# Minibinder substitutions against a sigma-70 factor

The target is the DNA-directed RNA polymerase sigma-70 factor from Micromonosporaceae.

Target sequence: MTRAPDRVARQPAPQGAGVRDGVPRPDDHSFDAFYRAQSDRVYRALLLTLGDPYLAREAADEAMARACARWHTVGGLDNPGGWAYRVGLNWATSWWRKLRRERPLEPDWGVGTVPDPQVTVALDALRELPLPQRAVVVCRVLLDLSTAETAALLGLAEGTVKSRLARALAALRAVLSDQGEA

Starting binder sequence: MSRLRRLLYRPFDIPDADAARKARARRSLLDRAMRRYAPGDPEARALWRRARAGDDDAWSAFLRFFESRN

A model of the two together, with the target as the first chain:
Amino acid sequence: MTRAPDRVARQPAPQGAGVRDGVPRPDDHSFDAFYRAQSDRVYRALLLTLGDPYLAREAADEAMARACARWHTVGGLDNPGGWAYRVGLNWATSWWRKLRRERPLEPDWGVGTVPDPQVTVALDALRELPLPQRAVVVCRVLLDLSTAETAALLGLAEGTVKSRLARALAALRAVLSDQGEA
Amino acid sequence: MSRLRRLLYRPFDIPDADAARKARARRSLLDRAMRRYAPGDPEARALWRRARAGDDDAWSAFLRFFESRN
Repeated sequence: MTRAPDRVARQPAPQGAGVRDGVPRPDDHSFDAFYRAQSDRVYRALLLTLGDPYLAREAADEAMARACARWHTVGGLDNPGGWAYRVGLNWATSWWRKLRRERPLEPDWGVGTVPDPQVTVALDALRELPLPQRAVVVCRVLLDLSTAETAALLGLAEGTVKSRLARALAALRAVLSDQGEA
Repeated sequence: MSRLRRLLYRPFDIPDADAARKARARRSLLDRAMRRYAPGDPEARALWRRARAGDDDAWSAFLRFFESRN
């Protein structure tokens, strides 16, 4: 049984979708509808996994461009957002290996891109976990994937997903206590 | 699990009012799609130019360009 009840369907369909002029409109299967519904979540999932806002932005934009170019296939998947997350993660991990000698000290591109304080606290907590544990937390909590779906997405045995999640949650418990709800 | 979800979703549940950041993300997607998957296509470039300038109809048309050319 899927237990992803936190996503509430948007009630009003946006009407400002251009003029009804014969131009194809977004529908529930278009890439535009997917991008509007999922792009921020894919970016946030990658940010929390990778820990680097510039790498996460690059990974998310690359994944979305690939999803757009292959939408006839990706749009038919049960979880296109999970697909985009996996593509972005794989891209960033490969890119990271090629640049392991160094990092893009390049500044942001002019706009202040520093995450707000609440994002910084979450990032700091997740950075104490090894990346494989971070990915499991993100899949299970943010992307609402089951253990089986997470295992398939990350290429892991389900037992590994369960044990990584358990360890990650134990490590995050201290952070949850320190956070104290603001 | 739901407490962890609230903590992780808290910064993402607040509406992002930063229109400039959203515009930059859309432009980055457009530029990547144009460069990587439709280089030199004049129809795609015409749509790309308008979408990059903020034309939402051109944005939707550019995205559908790839759907129709499968």

Every structure and effect described here comes from a computed prediction of the interface, not from measurement.

## Contacts along the binder's helices

Round 1. Should we expect Y9I/E67K to leave binding intact, or change it?

Result: Change it, for the worse, in the prediction. In the starting design, binder Tyr9 in helix 1 hydrogen-bonds to target Arg41 and the backbone of Leu142. Binder Glu67 in helix 4 hydrogen-bonds to the backbone of target Phe31 and rests against Trp71.

Isoleucine lacks tyrosine's hydroxyl, and lysine reverses glutamate's charge, so either could disrupt these bonds. The variant cannot be placed reliably on the target, and the starting design remains the current lead.

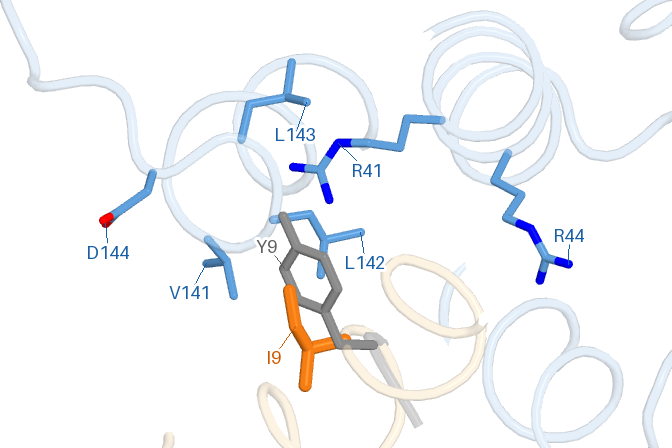
Y9I near target Arg41, Leu142 and Asp144, with the old side chain in gray, the new one in orange and target residues in blue. Dashes in these pictures mark polar contacts in a single prediction; only those that persist from model to model count as bonds in the text.

Round 2. In which direction does P11F push predicted binding?

Result: Upward. Binder Pro11 in helix 1 touches target Gln118 and Val119. Phenylalanine instead lies against target Arg44, Leu47, Leu48, Trp109, Val111 and Leu123, and its backbone hydrogen-bonds to Arg44. Next door, binder Arg10 gains contact with target Val119, and binder Phe12 with target Arg41 and Leu142.

The aromatic ring probably fills a largely hydrophobic site that proline cannot reach. P11F is carried forward.

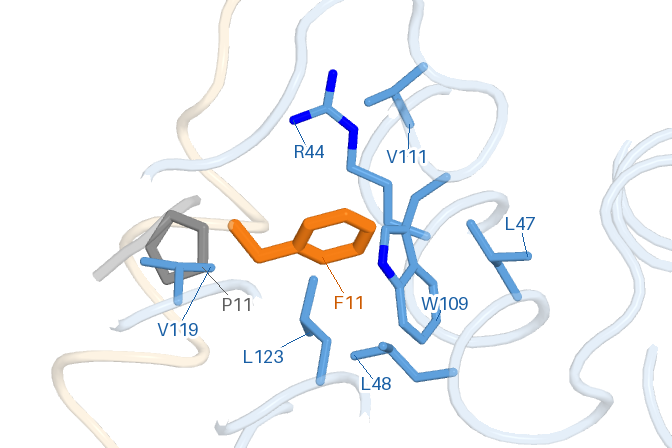
P11F among target Arg44, Leu47, Leu48, Trp109, Val111 and Leu123.

Round 3. How does R10V/S60N rate as a change to predicted binding?

Result: Harmful, most likely. Valine at binder position 10 keeps the contact with target Val119 but gives up arginine's salt bridge to target Asp116. In helix 4, binder Ser60 hydrogen-bonds to target Asp32, which asparagine only grazes. Binder Met1 also loses contact with target Val141 and Leu169. Either missing polar interaction could explain the decline, and the pair is dropped.

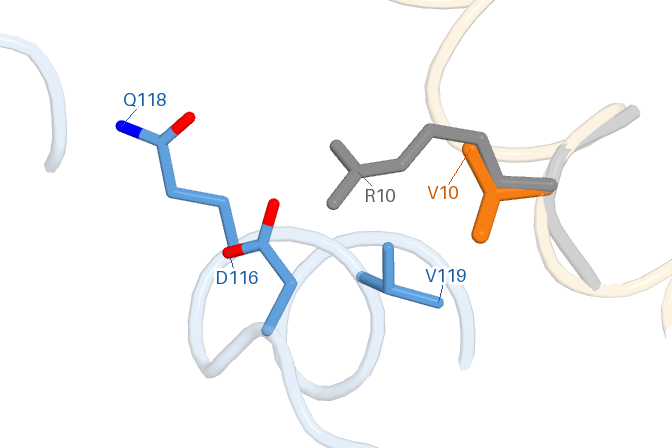
R10V beside target Asp116, Gln118 and Val119.

Round 4. Were the binder to carry L29K/E67P, how would it fare relative to the current lead?

Result: Far worse, according to the prediction. Binder Leu29 in helix 2 sits against target Phe31, Tyr35, Met64 and Ala65, while binder Glu67 contacts target Phe31, Trp71 and His72.

No dependable arrangement emerges for the variant. Lysine would bring a charge into a hydrophobic patch, and proline could distort helix 4, but their effects cannot be separated. Neither is kept.

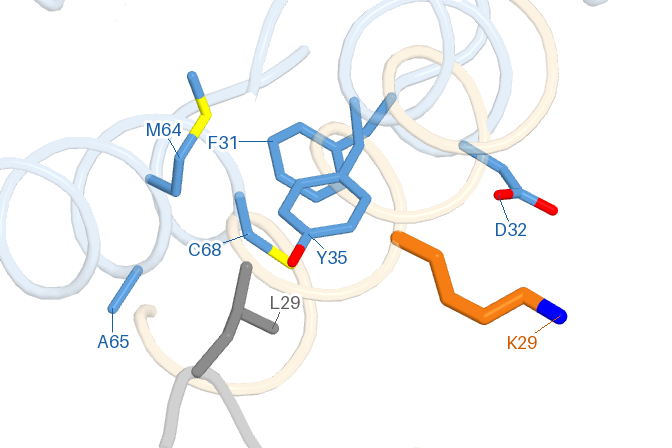
L29K, overlaid on the earlier design's pose, with target Phe31, Tyr35, Met64 and Ala65.

## The binder's loops and helix 4

Round 5. Does P39A/D41N leave predicted binding unchanged?

Result: Yes, essentially unchanged. Binder Pro39 and Asp41 lie in a loop with no lasting target contact, and their replacements make none either. Elsewhere, binder Arg10 gains packing against target Asp116, while binder Phe11 loses touch with target Leu47. The loop seems to tolerate these substitutions, and the current lead stays.

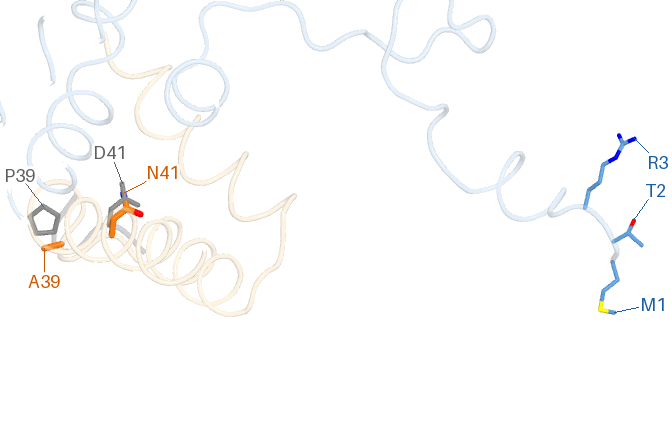
P39A/D41N with target Met1, Thr2 and Arg3.

Round 6. Should we expect W59L/N70W to preserve binding, or alter it?

Result: Alter it, with a large predicted loss. Binder Trp59 in helix 4 hydrogen-bonds to target Asp32 and leans on Tyr35. The binder's terminal Asn70 only brushes target Ala69 and His72.

Leucine offers neither tryptophan's broad ring nor its side-chain hydrogen-bond donor, which makes W59L a plausible cause. However, the variant's placement is uncertain, and added bulk at position 70 may also matter. Both are discarded.

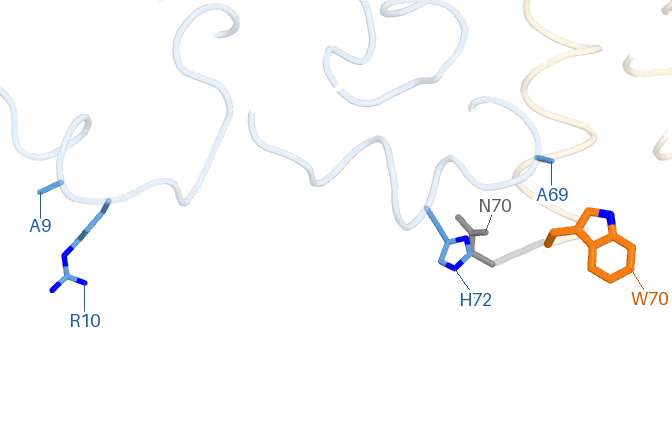
N70W with target Ala9, Arg10, Ala69 and His72.

Round 7. Which way does L63K move predicted binding?

Result: Sharply downward. Binder Leu63 in helix 4 nestles against target Phe31 and Asp32, and with lysine there, no convincing complex is modelled. Although the nearby aspartate might seem a good partner for lysine, the cost of burying a charge beside target Phe31 probably outweighs that attraction. The binder keeps Leu63.

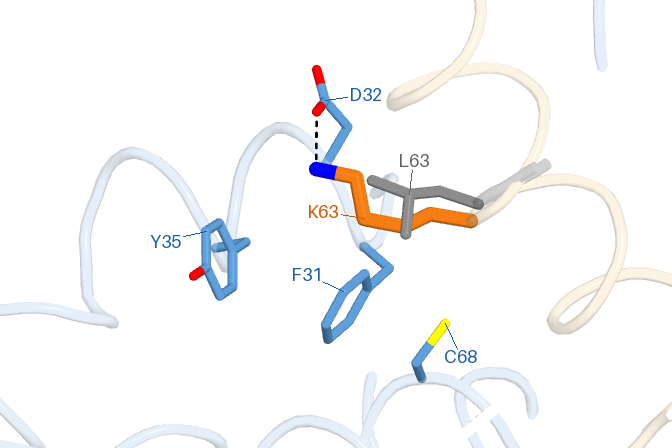
L63K facing target Phe31, Asp32, Tyr35 and Cys68.

## Binder arginines around the interface

Round 8. How would you rate the effect of R36K on predicted binding?

Result: Neutral, most likely. Binder Arg36 in helix 2 lies against target Glu62 and forms a salt bridge with it. Lysine retains the bridge, suggesting that either positive side chain serves. Binder Phe11 loses contact with target Trp109 at no evident cost. The current lead is unchanged.

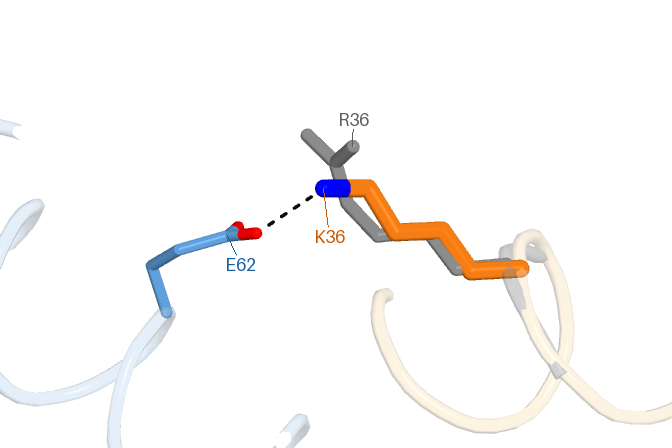
R36K next to target Glu62.

Round 9. With R3N, how would the binder compare with the current lead?

Result: It is predicted to be about on par. Binder Arg3, early in helix 1, touches target Leu176 and hydrogen-bonds to its backbone. Asparagine makes no persistent contact, so those interactions appear to contribute little. R3N is not adopted.

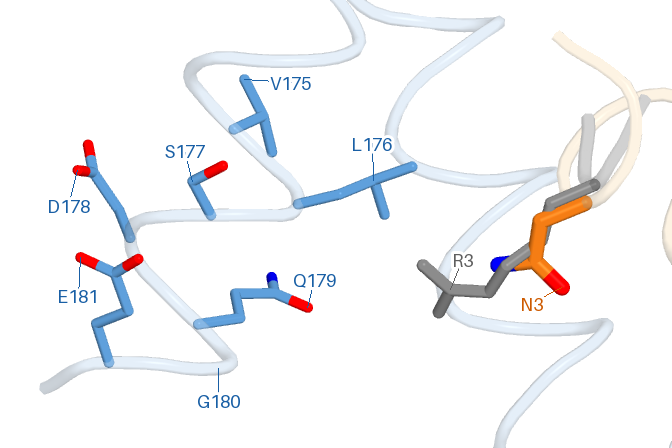
R3N near the target stretch from Val175 to Glu181.

Round 10. Does R3Y leave predicted binding where it is?

Result: Yes, roughly. Tyrosine trades binder Arg3's contacts with target Leu176 for packing against target Glu181. Charged, small polar and aromatic side chains all fare alike here, suggesting a permissive edge of the interface. Arg3 stays in the binder.

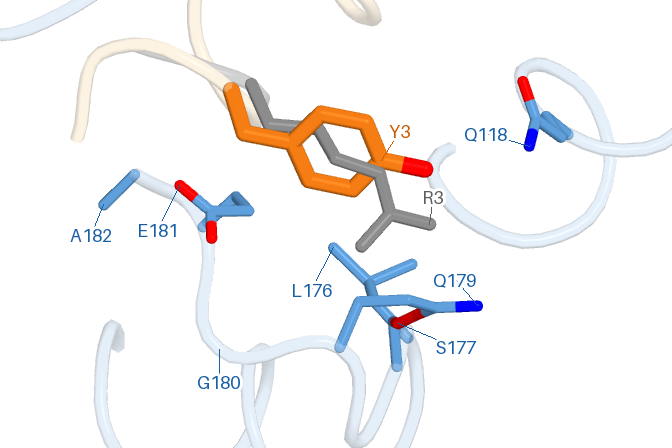
R3Y with target Gln118, Leu176 and Glu181.

Round 11. Should we expect R69K to shift binding, or leave it intact?

Result: Leave it intact, as modelled. Binder position 69 lies in the terminal loop, where neither arginine nor lysine engages the target consistently, and the charge is conserved. A new contact between binder Leu8 and target Leu126 brings no clear benefit. The substitution is not retained.

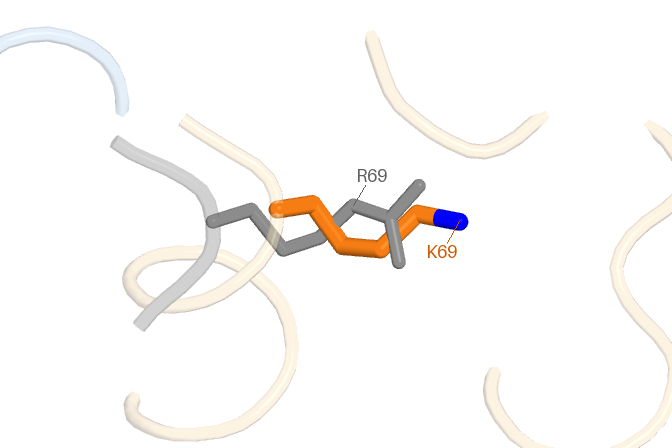
R69K, with the old binder overlaid on the new pose and no target residue near enough to draw.

## Charged contacts across the interface

Round 12. In which direction does I14E/D56E push predicted binding?

Result: Upward. Binder Asp56 in helix 4 has no stable target partner, whereas the longer glutamate forms a salt bridge with target Arg36. At binder loop position 14, glutamate keeps isoleucine's backbone hydrogen bond to target Arg44 but sheds its contacts with Thr113 and Pro115.

Binder Leu8, Phe12 and Glu67 gain contacts with target Ala122, Leu48 and Ser30, respectively, while binder Tyr9 loses its hydrogen bond to target Leu142. The new salt bridge is a reasonable explanation, though neither substitution is tested alone. Both join the current lead.

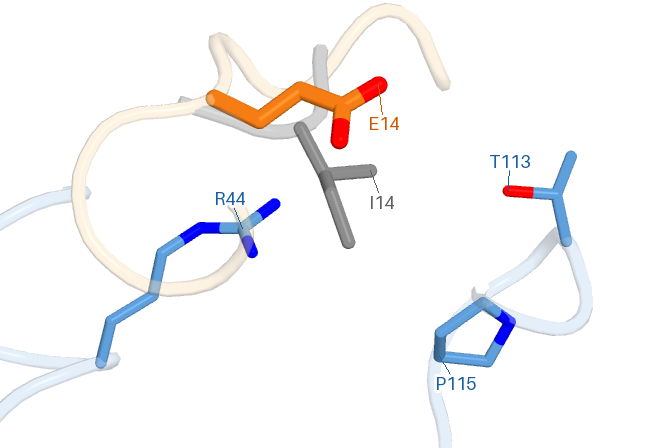
I14E beside target Arg44, Thr113 and Pro115.

Round 13. How does R5N/A25I rate for predicted binding?

Result: Harmful, most likely. Binder Arg5 in helix 1 forms a salt bridge with target Asp144 and hydrogen-bonds to the backbone of Val141. The shorter, neutral asparagine still touches Val141 but makes neither bond. At binder position 25 in helix 2, alanine and isoleucine both contact target Arg57.

Binder Met1, Phe12 and Ser28 also lose some packing, while binder Tyr37 gains some. The lost arginine bonds may drive the decline, though isoleucine's bulk could contribute. The pair is set aside.

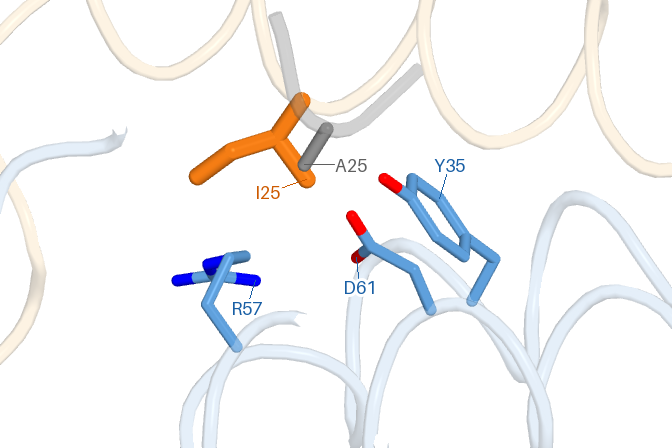
A25I near target Tyr35, Arg57 and Asp61.

## The surface around target Phe31

Round 14. Were the binder to carry L29F, how would it fare against the current lead?

Result: Likely better, the prediction indicates. Phenylalanine at binder position 29 meets the same target residues as leucine: Phe31, Tyr35, Met64 and Ala65. Among other shifts, binder Tyr37 gains contact with target Ala65, and binder Glu14 loses its backbone hydrogen bond to target Arg44.

The contacts alone do not explain the gain. A larger ring may fill this hydrophobic patch more fully, a reading also consistent with the poor showing of L29K/E67P. L29F is carried forward.

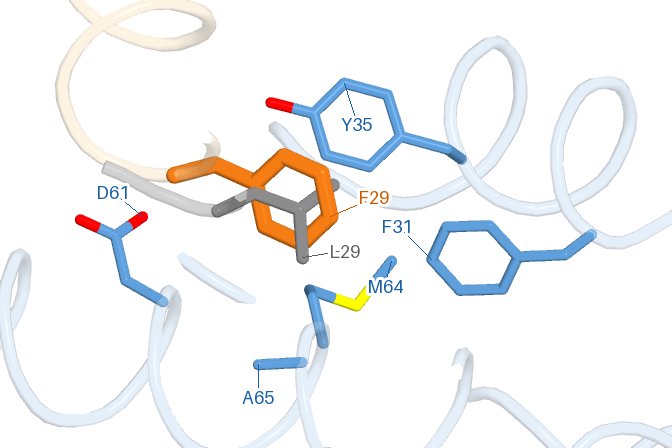
L29F among target Phe31, Tyr35, Met64 and Ala65.

Round 15. Does L63R/F66D leave predicted binding unchanged?

Result: No, it falls steeply. In helix 4, binder Leu63 contacts target Phe31, Asp32 and Cys68, and binder Phe66 also rests on Cys68. The variant has no trustworthy modelled placement. As with L63K, charge on this nonpolar face is the probable problem, although the share due to F66D is unknown. Neither substitution is kept.

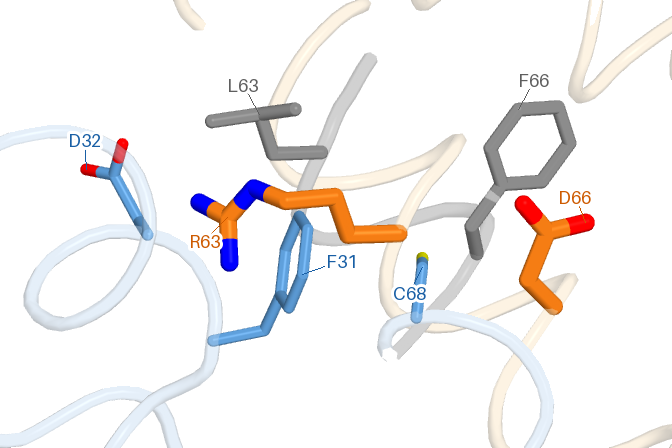
L63R/F66D facing target Phe31, Asp32 and Cys68.

## The whole interface

The best design overall carries P11F/I14E/L29F/D56E. It is predicted to bind far better than the start, with a confidently modelled interface.

Final binder sequence: MSRLRRLLYRFFDEPDADAARKARARRSFLDRAMRRYAPGDPEARALWRRARAGDEDAWSAFLRFFESRN

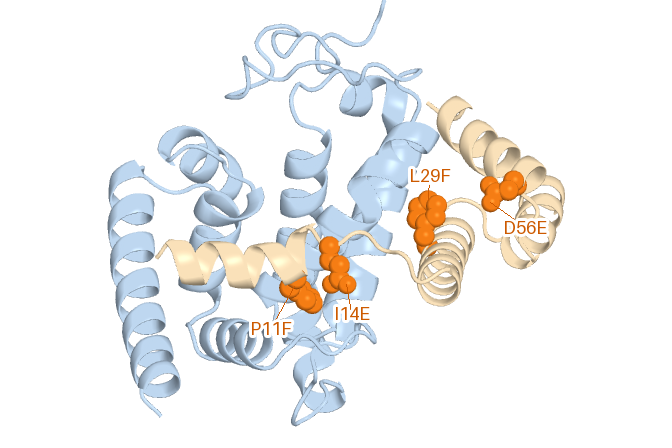
The final complex, with the target in pale blue, the binder in pale orange and the side chains of P11F/I14E/L29F/D56E as orange spheres.

The predictions favor a binder that covers two hydrophobic regions with aromatic rings: binder Phe11 against target Leu47, Leu48 and Leu123, and binder Phe29 against target Phe31, Tyr35 and Met64. They also favor nonpolar leucine over lysine at binder position 63. Each of these preferences rests on a single substitution.

Paired substitutions suggest, less firmly, keeping binder Tyr9, Trp59, Phe66 and Glu67. They also point to long, complementary charged side chains: binder Arg5, Arg10 and Glu56 opposite target Asp144, Asp116 and Arg36, respectively. Binder positions 3, 39, 41 and 69 tolerate the replacements tried, and position 36 accepts arginine or lysine.

The predictions argue against placing charge at binder positions 29, 63 or 66, introducing proline into helix 4, or shortening the side chains at positions 5 and 10 that reach the target's aspartates.